A binder for this site on protein N-terminal glutamine amidohydrolase from sand flies (Phlebotominae) faced a mixed chemical problem. The surface combined loops bearing aromatic and small side chains, a hydrophobic strand, and charged helical residues, so nonpolar groups had to be covered without stranding polar ones.

Target sequence: MTQDFILFPKIGECSYVSCYCEENVWKLCEQVKKNNPGELPKCYSVFVSNAGRTVPLWRQKAGRGDDKVVIWDYHVFFMHCVGPNRCLVYDLDTTLPFPTYFHKYVTETFRSDLALRPEHH

Starting nanobody: QVQLVESGGGVVQAGGSLRLSCAASGSNFDIAGSAWYRQAPGNVRRLVAAIRSTNGATNYEDSVRGRFTISRDNAENTVSLQMNSLKPEDTAIYYCNVRVFPTGSLQLYRSWGQGTQVTVSS

Co-folded model of the target and the binder:
């Protein structure tokens, strides 16, 4: 198994403003359309929400304290599926690596039941 | 709670400039980020520019990069958008947006201004 294809190899080349997750994800989608259009069908915008619109996420750059927690009204992250059950998450608001494999991202980021709603591109 | 008031909109000829201002008022909050959005007739509201409060990092829509400059005055709790070299396609309602933490809270809220019209004539 060779190394997975990395859509955004340098985080510093991505447009980014903390706490504007929808806008950050939109910019990542635009970069794929421009630079790697053949990969767009494998890309997803994933919406994270719950009924209370109080979604606690850990490992957040804007988070305070040791656990770096932020409670969002909802969150959005970019996911690129490179193969069956092999998806890479590109989240500009997390302190986790850019990218992080989906299972690692979920384990480190979430502590409760949450709705994940992927939107195919 | 935070209240946002936009100003500086109006009518200007193509090639002209306008400066939008958004004053945040209220107590017991920390602003994490500020942004300007715009909505042209028949279109969805879209990000124009954003600025992070802590380090001043910015993000711009490609069509305004180099022409528009977002800035913040932390002492005045004001975010501004300097718009130069205006084009008819910049015509829209411009909205101020902030992301805030209430003091002592981990919860991140968003707040919107009422909008200010910018009209660029040819």
């Amino acid at each position: 198994m060779t190394q997975d294809f990395i859509l955004f190899p340098k985080i510093g080349e991505c447009s980014y403003v903390s706490c504007y997750c929808e806008e950050n994800v939109w910019k990542l989608c635009e970069q794929v359309k421009k630079n790697n259009p053949g990969e767009l069908p494998k890309c997803y915008s994933v919406f994270v929400s719950n009924a209370g619109r109080t979604v606690p996420l850990w490992r957040q750059k804007a988070g305070r304290g040791d656990d770096k927690v932020v409670i969002w009204d909802y969150h959005v992250f970019f996911m690129h599926c490179v193969g069956p059950n092999r998806c890479l998450v590109y989240d500009l608001d997390t302190t986790l690596p850019f990218p992080t494999y989906f299972h690692k991202y979920v384990t480190e980021t979430f502590r409760s039941d949450l709705a994940l709603r992927p939107e195919h591109h | 709670q935070v209240q946002l008031v936009e100003s500086g909109g109006g009518v200007v000829q193509a090639g002209g400039s306008l400066r939008l201002s958004c004053a945040a008022s209220g107590s017991n909050f920390d602003i994490a980020g500020s942004a300007w959005y715009r909505q042209a007739p028949g279109n969805v509201r879209r990000l124009v520019a954003a600025i992070r409060s802590t380090n001043g990092a910015t993000n711009y829509e490609d069509s305004v990069r180099g022409r528009f400059t977002i800035s913040r005055d932390n002492a005045e709790n004001t975010v501004s958008l300097q718009m130069n070299s205006l084009k008819p396609e910049d015509t829209a309602i411009y909205y101020c947006n902030v992301r805030v933490f209430p003091t002592g809270s981990l919860q991140l809220y968003r707040s919107w201004g009422q909008g200010t019209q910018v009209t660029v004539s040819s």

Residues are numbered sequentially along each chain, not by an antibody scheme. All structures and outcomes here came from computational prediction, and none from experiment.

In the starting model, the binder's CDR1 met target Tyr20, CDR2 lay along the loop from Ser15 to Ser18, and CDR3 paired with the strand around Ile71. Framework residues reached target Glu23 and Lys27. Each round mutated the parent sequence, meaning the best design up to that point.

## Round 1: L106F/Q107L

L106F/Q107L in CDR3 gave a large predicted loss. Binder Leu106 had rested against target Val69 and Ile71, sharing a backbone hydrogen bond with the latter, which binder Gln107 also touched. The mutant could not be placed reliably, leaving the cause unresolved.

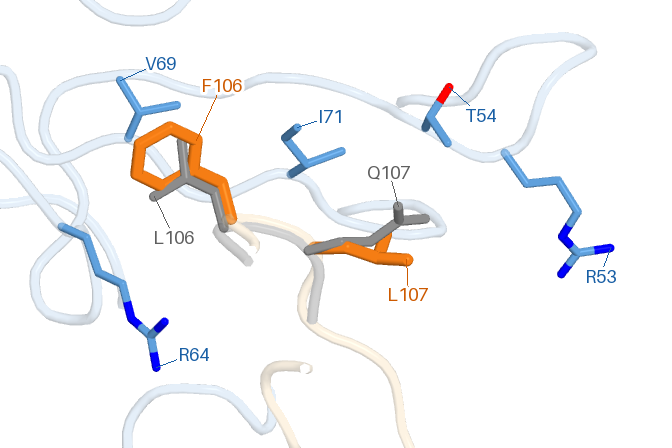
L106F/Q107L near target Arg64, Val69 and Ile71, with old side chains gray, new ones orange and target residues blue. Dashes in these pictures mark polar contacts in a single prediction; the text follows the consensus of the predictions, so the two can differ.

## Round 2: R52G/A57L

R52G/A57L in CDR2 was computed to be favorable and became the parent sequence. Binder Arg52 had leaned on target Ser18, whereas Gly52 only grazed Val17, and Leu57 brushed Tyr16 and Val17. Binder Asn59 gained contact with target Lys27, while Arg110 lost its salt bridge to target Glu22. Removing a long side chain may have let CDR2 settle differently, but neither mutation was tested alone.

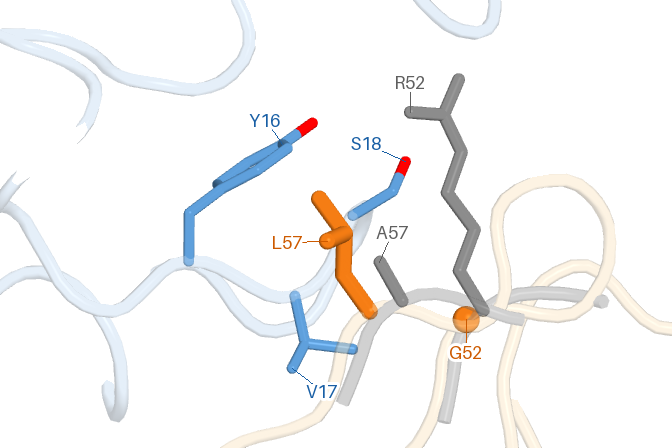
R52G/A57L beside target Tyr16, Val17 and Ser18.

## Round 3: F101L/Q107N

The CDR3 mutant F101L/Q107N was expected to be a weaker binder. Phe101 had covered target Ala62 and Val70, whereas Leu101 engaged Arg64, and the shorter Asn107 scarcely reached target Ile71. New backbone hydrogen bonds to target Arg64 apparently did not repay the lost packing.

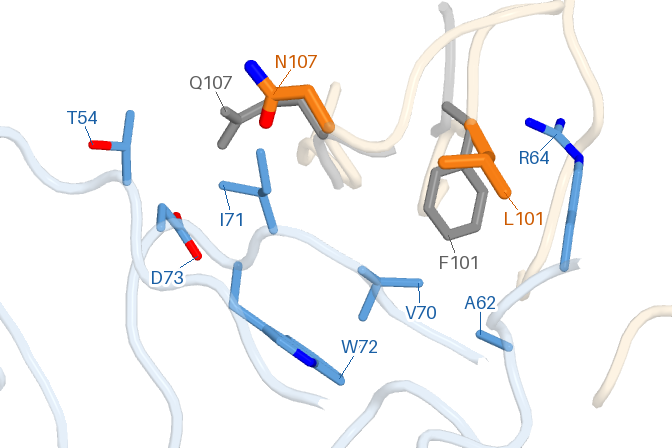
F101L/Q107N with target Ala62, Arg64, Val70 and Ile71.

## Round 4: R99F

R99F in CDR3 brought a predicted loss. Phenylalanine kept arginine's packing against target Cys19 and Tyr20 but could not donate its hydrogen bond to the Cys19 backbone. Binder Gly33 also lost its bond to Tyr20, suggesting that nonpolar contact alone was insufficient here.

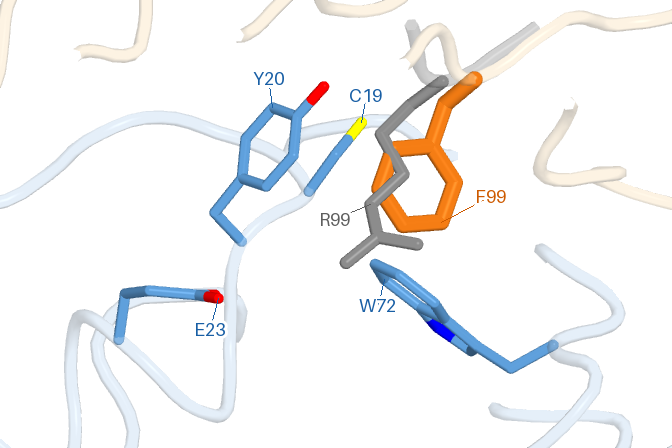
R99F among target Cys19, Tyr20, Glu23 and Trp72.

## Round 5: N59M

A predicted gain followed N59M in CDR2, and it was carried forward. Asn59 had contacted only target Lys27, while methionine also reached Ser15, Tyr16, Val17 and Glu23. Its flexible, nonpolar chain probably filled space between the target's loop and helix. Binder Arg99 additionally formed a salt bridge with Glu23.

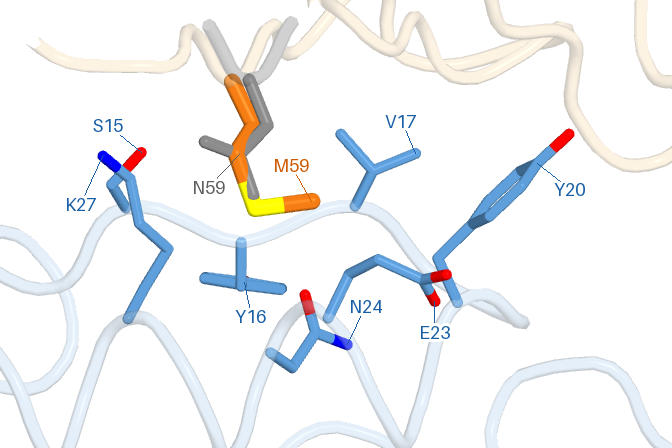
N59M with target Ser15, Tyr16, Val17, Glu23 and Lys27.

## Round 6: G33T/T58E

G33T/T58E was computed to be strongly unfavorable. In CDR1, the Gly33 backbone had hydrogen-bonded to target Tyr20, while Thr58 in CDR2 skimmed target residues 15 to 17. No dependable complex emerged, so contacts could not show whether the added branching or the charge mattered.

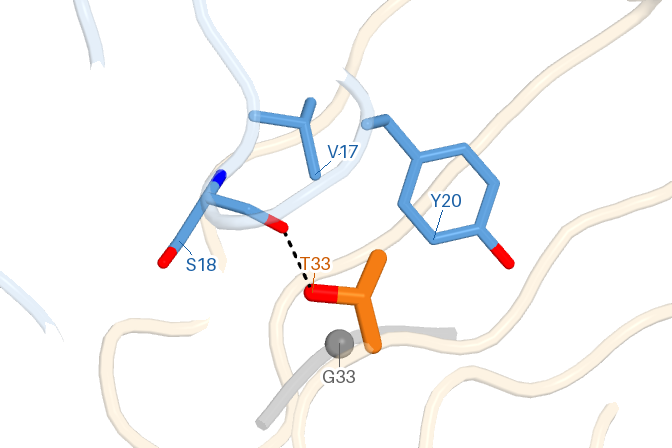
G33T beside target Val17, Ser18 and Tyr20.

## Round 7: R99P

With R99P, the nanobody was expected to bind more weakly. Proline still touched target Cys19 and Tyr20 but gave up the hydrogen bond to Cys19 and the salt bridge to Glu23. As with phenylalanine, missing polar interactions offered a plausible explanation.

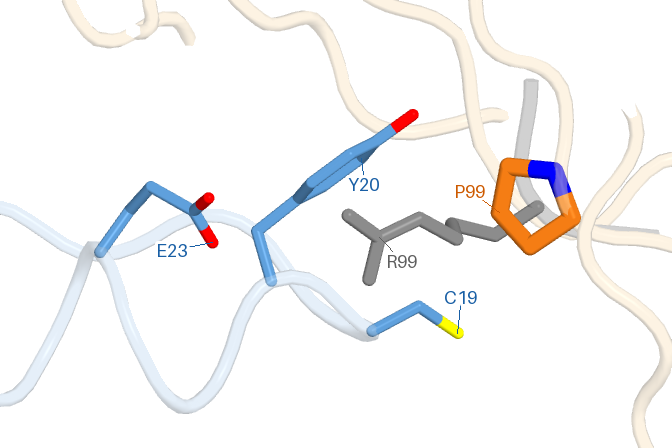
R99P near target Cys19, Tyr20 and Glu23.

## Round 8: A35W/A50I/L108A

A35W/A50I/L108A, spanning all three CDRs, produced a large predicted loss. Binder Ala35 and Ala50 had sat against target Tyr20 and Val17 respectively, and Leu108 against target Cys19, Val70 and Trp72. The mutations may have crowded one patch while hollowing out another, but the modelled complex was too uncertain to tell.

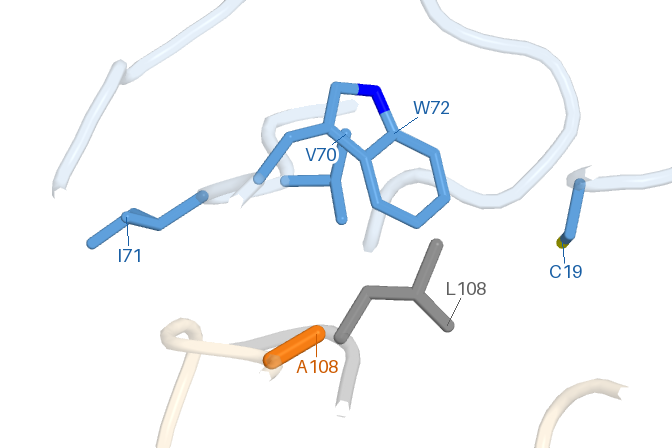
L108A with target Cys19, Val70, Ile71 and Trp72.

## Round 9: A50T

A50T alone was expected to make a much weaker binder. This CDR2 position kept its contact with target Val17 and added Tyr20, so the contacts did not explain the drop. Possibly a branched side chain with a hydroxyl fitted poorly in a snug, nonpolar space.

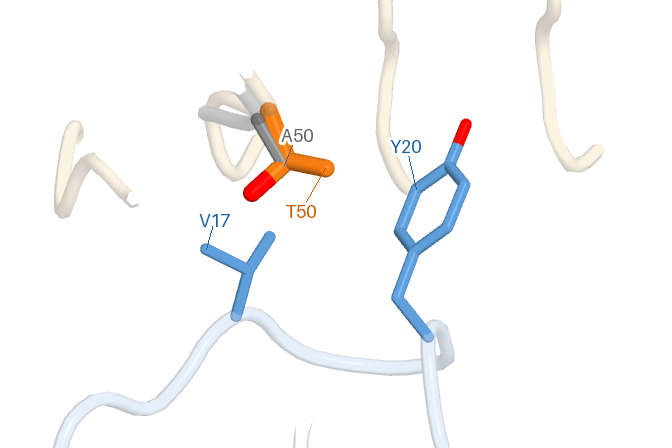
A50T beside target Val17 and Tyr20.

## Round 10: M59N/L106F/Q107D

The predicted loss from M59N/L106F/Q107D was large. Back as asparagine, binder position 59 lost target Ser15, Tyr16 and Glu23. Phe106 exchanged target Val69 for Arg64, while Asp107 stayed against target Ile71. Undoing the favorable methionine probably contributed, although the three effects were not separated.

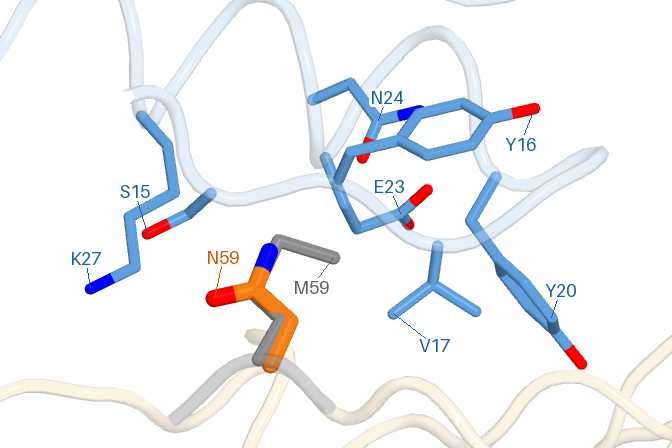
M59N with target Ser15, Tyr16, Val17, Glu23 and Lys27.

## Round 11: T58N

T58N left predicted binding essentially unchanged, and the parent sequence was retained. Both residues made only glancing contact with target Tyr16 and Val17, consistent with a peripheral CDR2 position that accepted another small polar group.

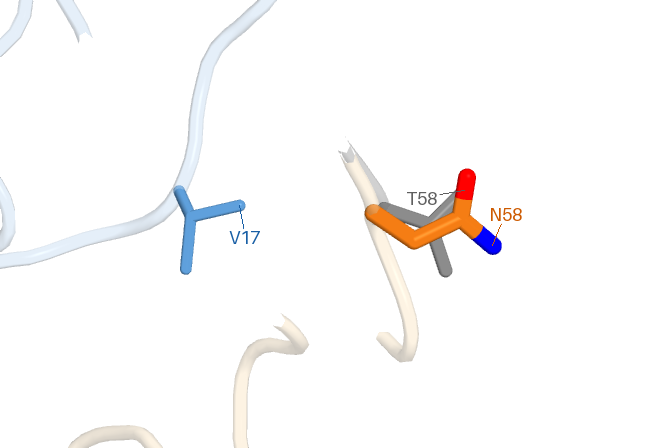
T58N near target Val17.

## Round 12: Q107G

Q107G was computed to be highly unfavorable. Glycine kept little of glutamine's contact with target Ile71, and neighboring binder Leu106 lost target Val69. Removing the side chain likely cost packing and made this strand-pairing stretch of CDR3 too flexible.

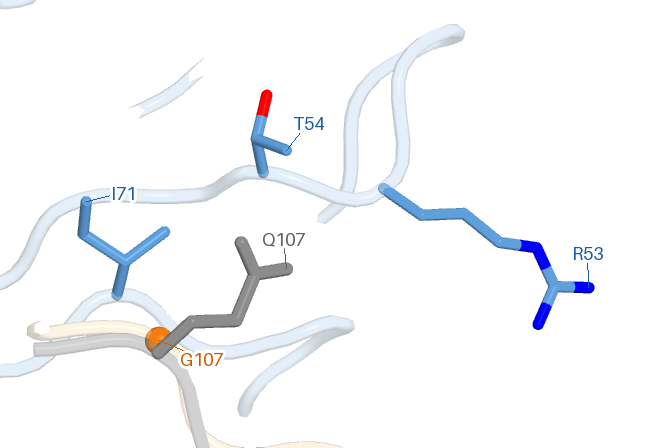
Q107G with target Arg53, Thr54 and Ile71.

## Round 13: S34A

S34A in CDR1 led to a predicted loss. Neither residue did more than brush target Tyr20, but binder Gly33 lost its hydrogen bond to that tyrosine, and binder Tyr37 its packing against target Glu23. The serine hydroxyl may have helped position nearby residues.

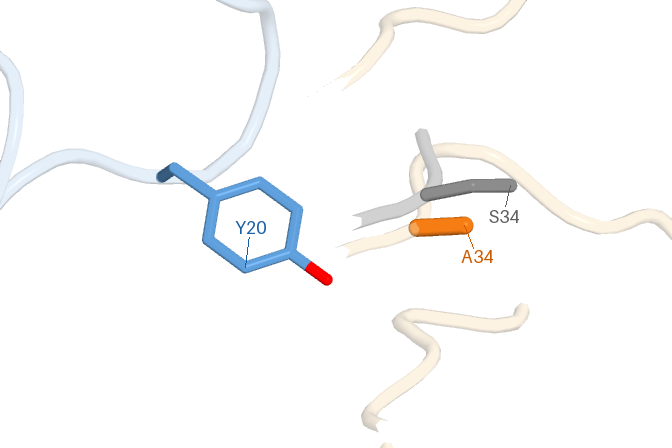
S34A beside target Tyr20.

## Round 14: S34T/G52K

Weaker binding was expected for S34T/G52K. Thr34 remained marginal to target Tyr20, and Lys52 made only faint contact with target Val17 and Ser18. Binder Asn97 lost a backbone hydrogen bond to Tyr20, hinting at an indirect disturbance from either mutation.

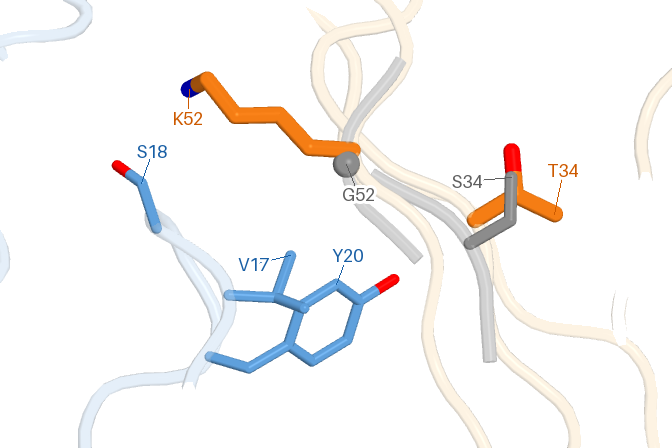
S34T/G52K near target Val17, Ser18 and Tyr20.

## Round 15: R99W

R99W caused a large predicted loss. Tryptophan reached target Trp72 but lacked arginine's bonds to the Cys19 backbone and Glu23, and binder Phe101 came away from target Val70. Bulk seemingly compounded the polar deficit shared by all three replacements of Arg99.

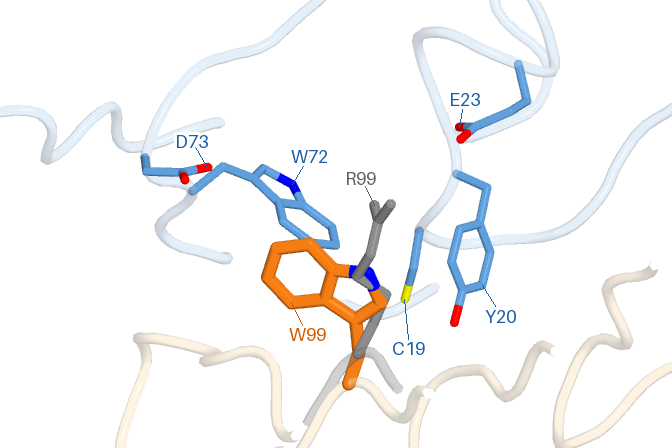
R99W among target Cys19, Tyr20, Glu23 and Trp72.

## Round 16: L57I/Q107G

L57I/Q107G was expected to be a far weaker binder. Leu57 lay against target Tyr16 in the parent sequence, but isoleucine hardly reached it, and Gly107 again withdrew from target Ile71. Because Q107G alone had given a large loss, the cost of L57I remained unknown.

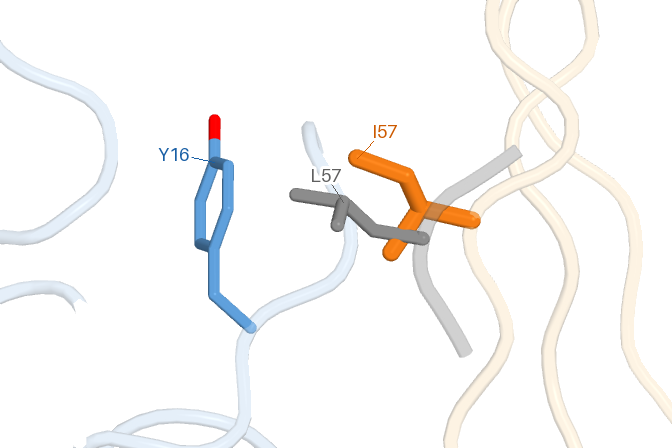
L57I beside target Tyr16.

## Round 17: G33A/Q107E/Y109D

G33A/Q107E/Y109D was computed to be favorable, and all three mutations entered the parent sequence. Ala33 packed against target Tyr20 in place of glycine's backbone hydrogen bond, and binder Ala50 also met that ring. Glu107, similar in length to glutamine, preserved contact with target Ile71, while position 109 had no persistent target partner before or after. Better enclosure of Tyr20 may have outweighed the loss of binder Arg99's salt bridge to target Glu23, but no single mutation could be credited.

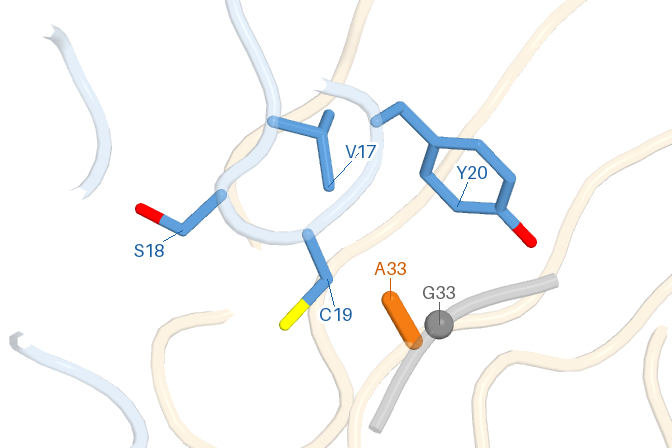
G33A with target Val17, Ser18, Cys19 and Tyr20.

## Round 18: G52R/T54S/L106F

G52R/T54S/L106F resulted in a large predicted loss. Arg52 hydrogen-bonded to target Ser18, but binder Leu57 lost target Tyr16, and binder Asp62 its salt bridge to target Lys27. Phe106 kept the backbone pairing with target Ile71 yet lost Val69, and binder position 54 made no lasting contact. Extra bulk at 52 or 106 could have been responsible.

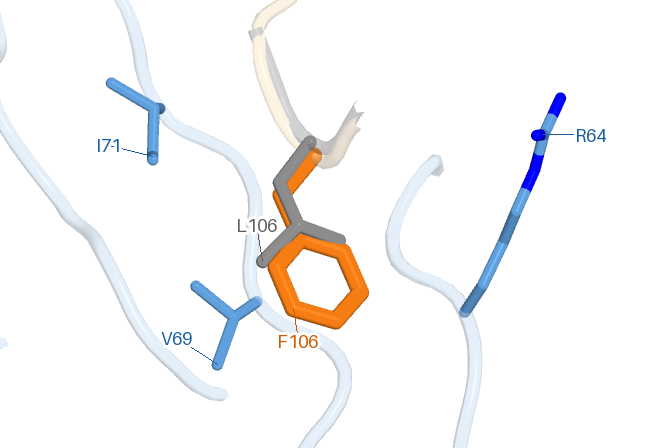
L106F near target Arg64, Val69 and Ile71.

## What the predictions favored

The best design came from round 17. It carried G33A/R52G/A57L/N59M/Q107E/Y109D and was expected to be a much stronger binder than the starting nanobody.

Final sequence: QVQLVESGGGVVQAGGSLRLSCAASGSNFDIAASAWYRQAPGNVRRLVAAIGSTNGLTMYEDSVRGRFTISRDNAENTVSLQMNSLKPEDTAIYYCNVRVFPTGSLELDRSWGQGTQVTVSS

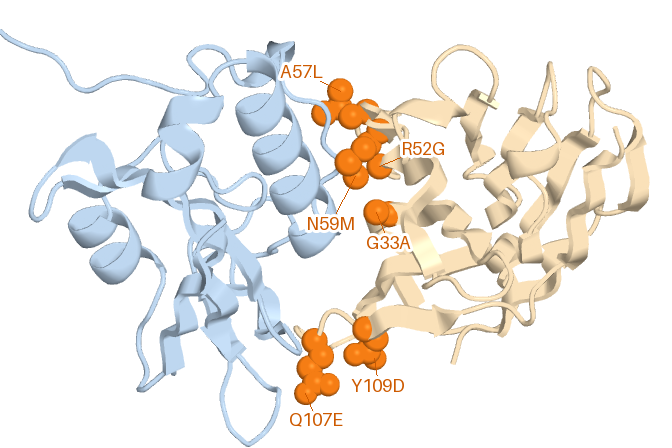
The final complex, with the target pale blue, the binder pale orange and side chains that differ from the start as orange spheres.

Around target Tyr20 and Val17, the predictions favored small binder residues: alanines at 33, 35 and 50, with serine at 34. They preferred Arg99, which could both pack and hydrogen-bond to the target's Cys19 backbone, and a long, nonpolar Met59 spanning loop and helix. Gly52 and Leu57 were favored as a pair.

Along the target strand from Val69 to Trp72, the favored binder used hydrophobic Phe101, Leu106 and Leu108, backbone pairing with target Ile71, and glutamine or glutamate at 107. Modelled polar links surrounded this core, from binder Asp30, Tyr37, Asp62 and Arg110 to target Arg64, Glu23, Lys27 and Asp73, respectively.

The clearest things to avoid were threonine at 50, glycine at 107, alanine at 34 and nonpolar replacements for Arg99. Phenylalanine at 106 and long basic residues at 52 also accompanied predicted losses, though only in combination with other mutations.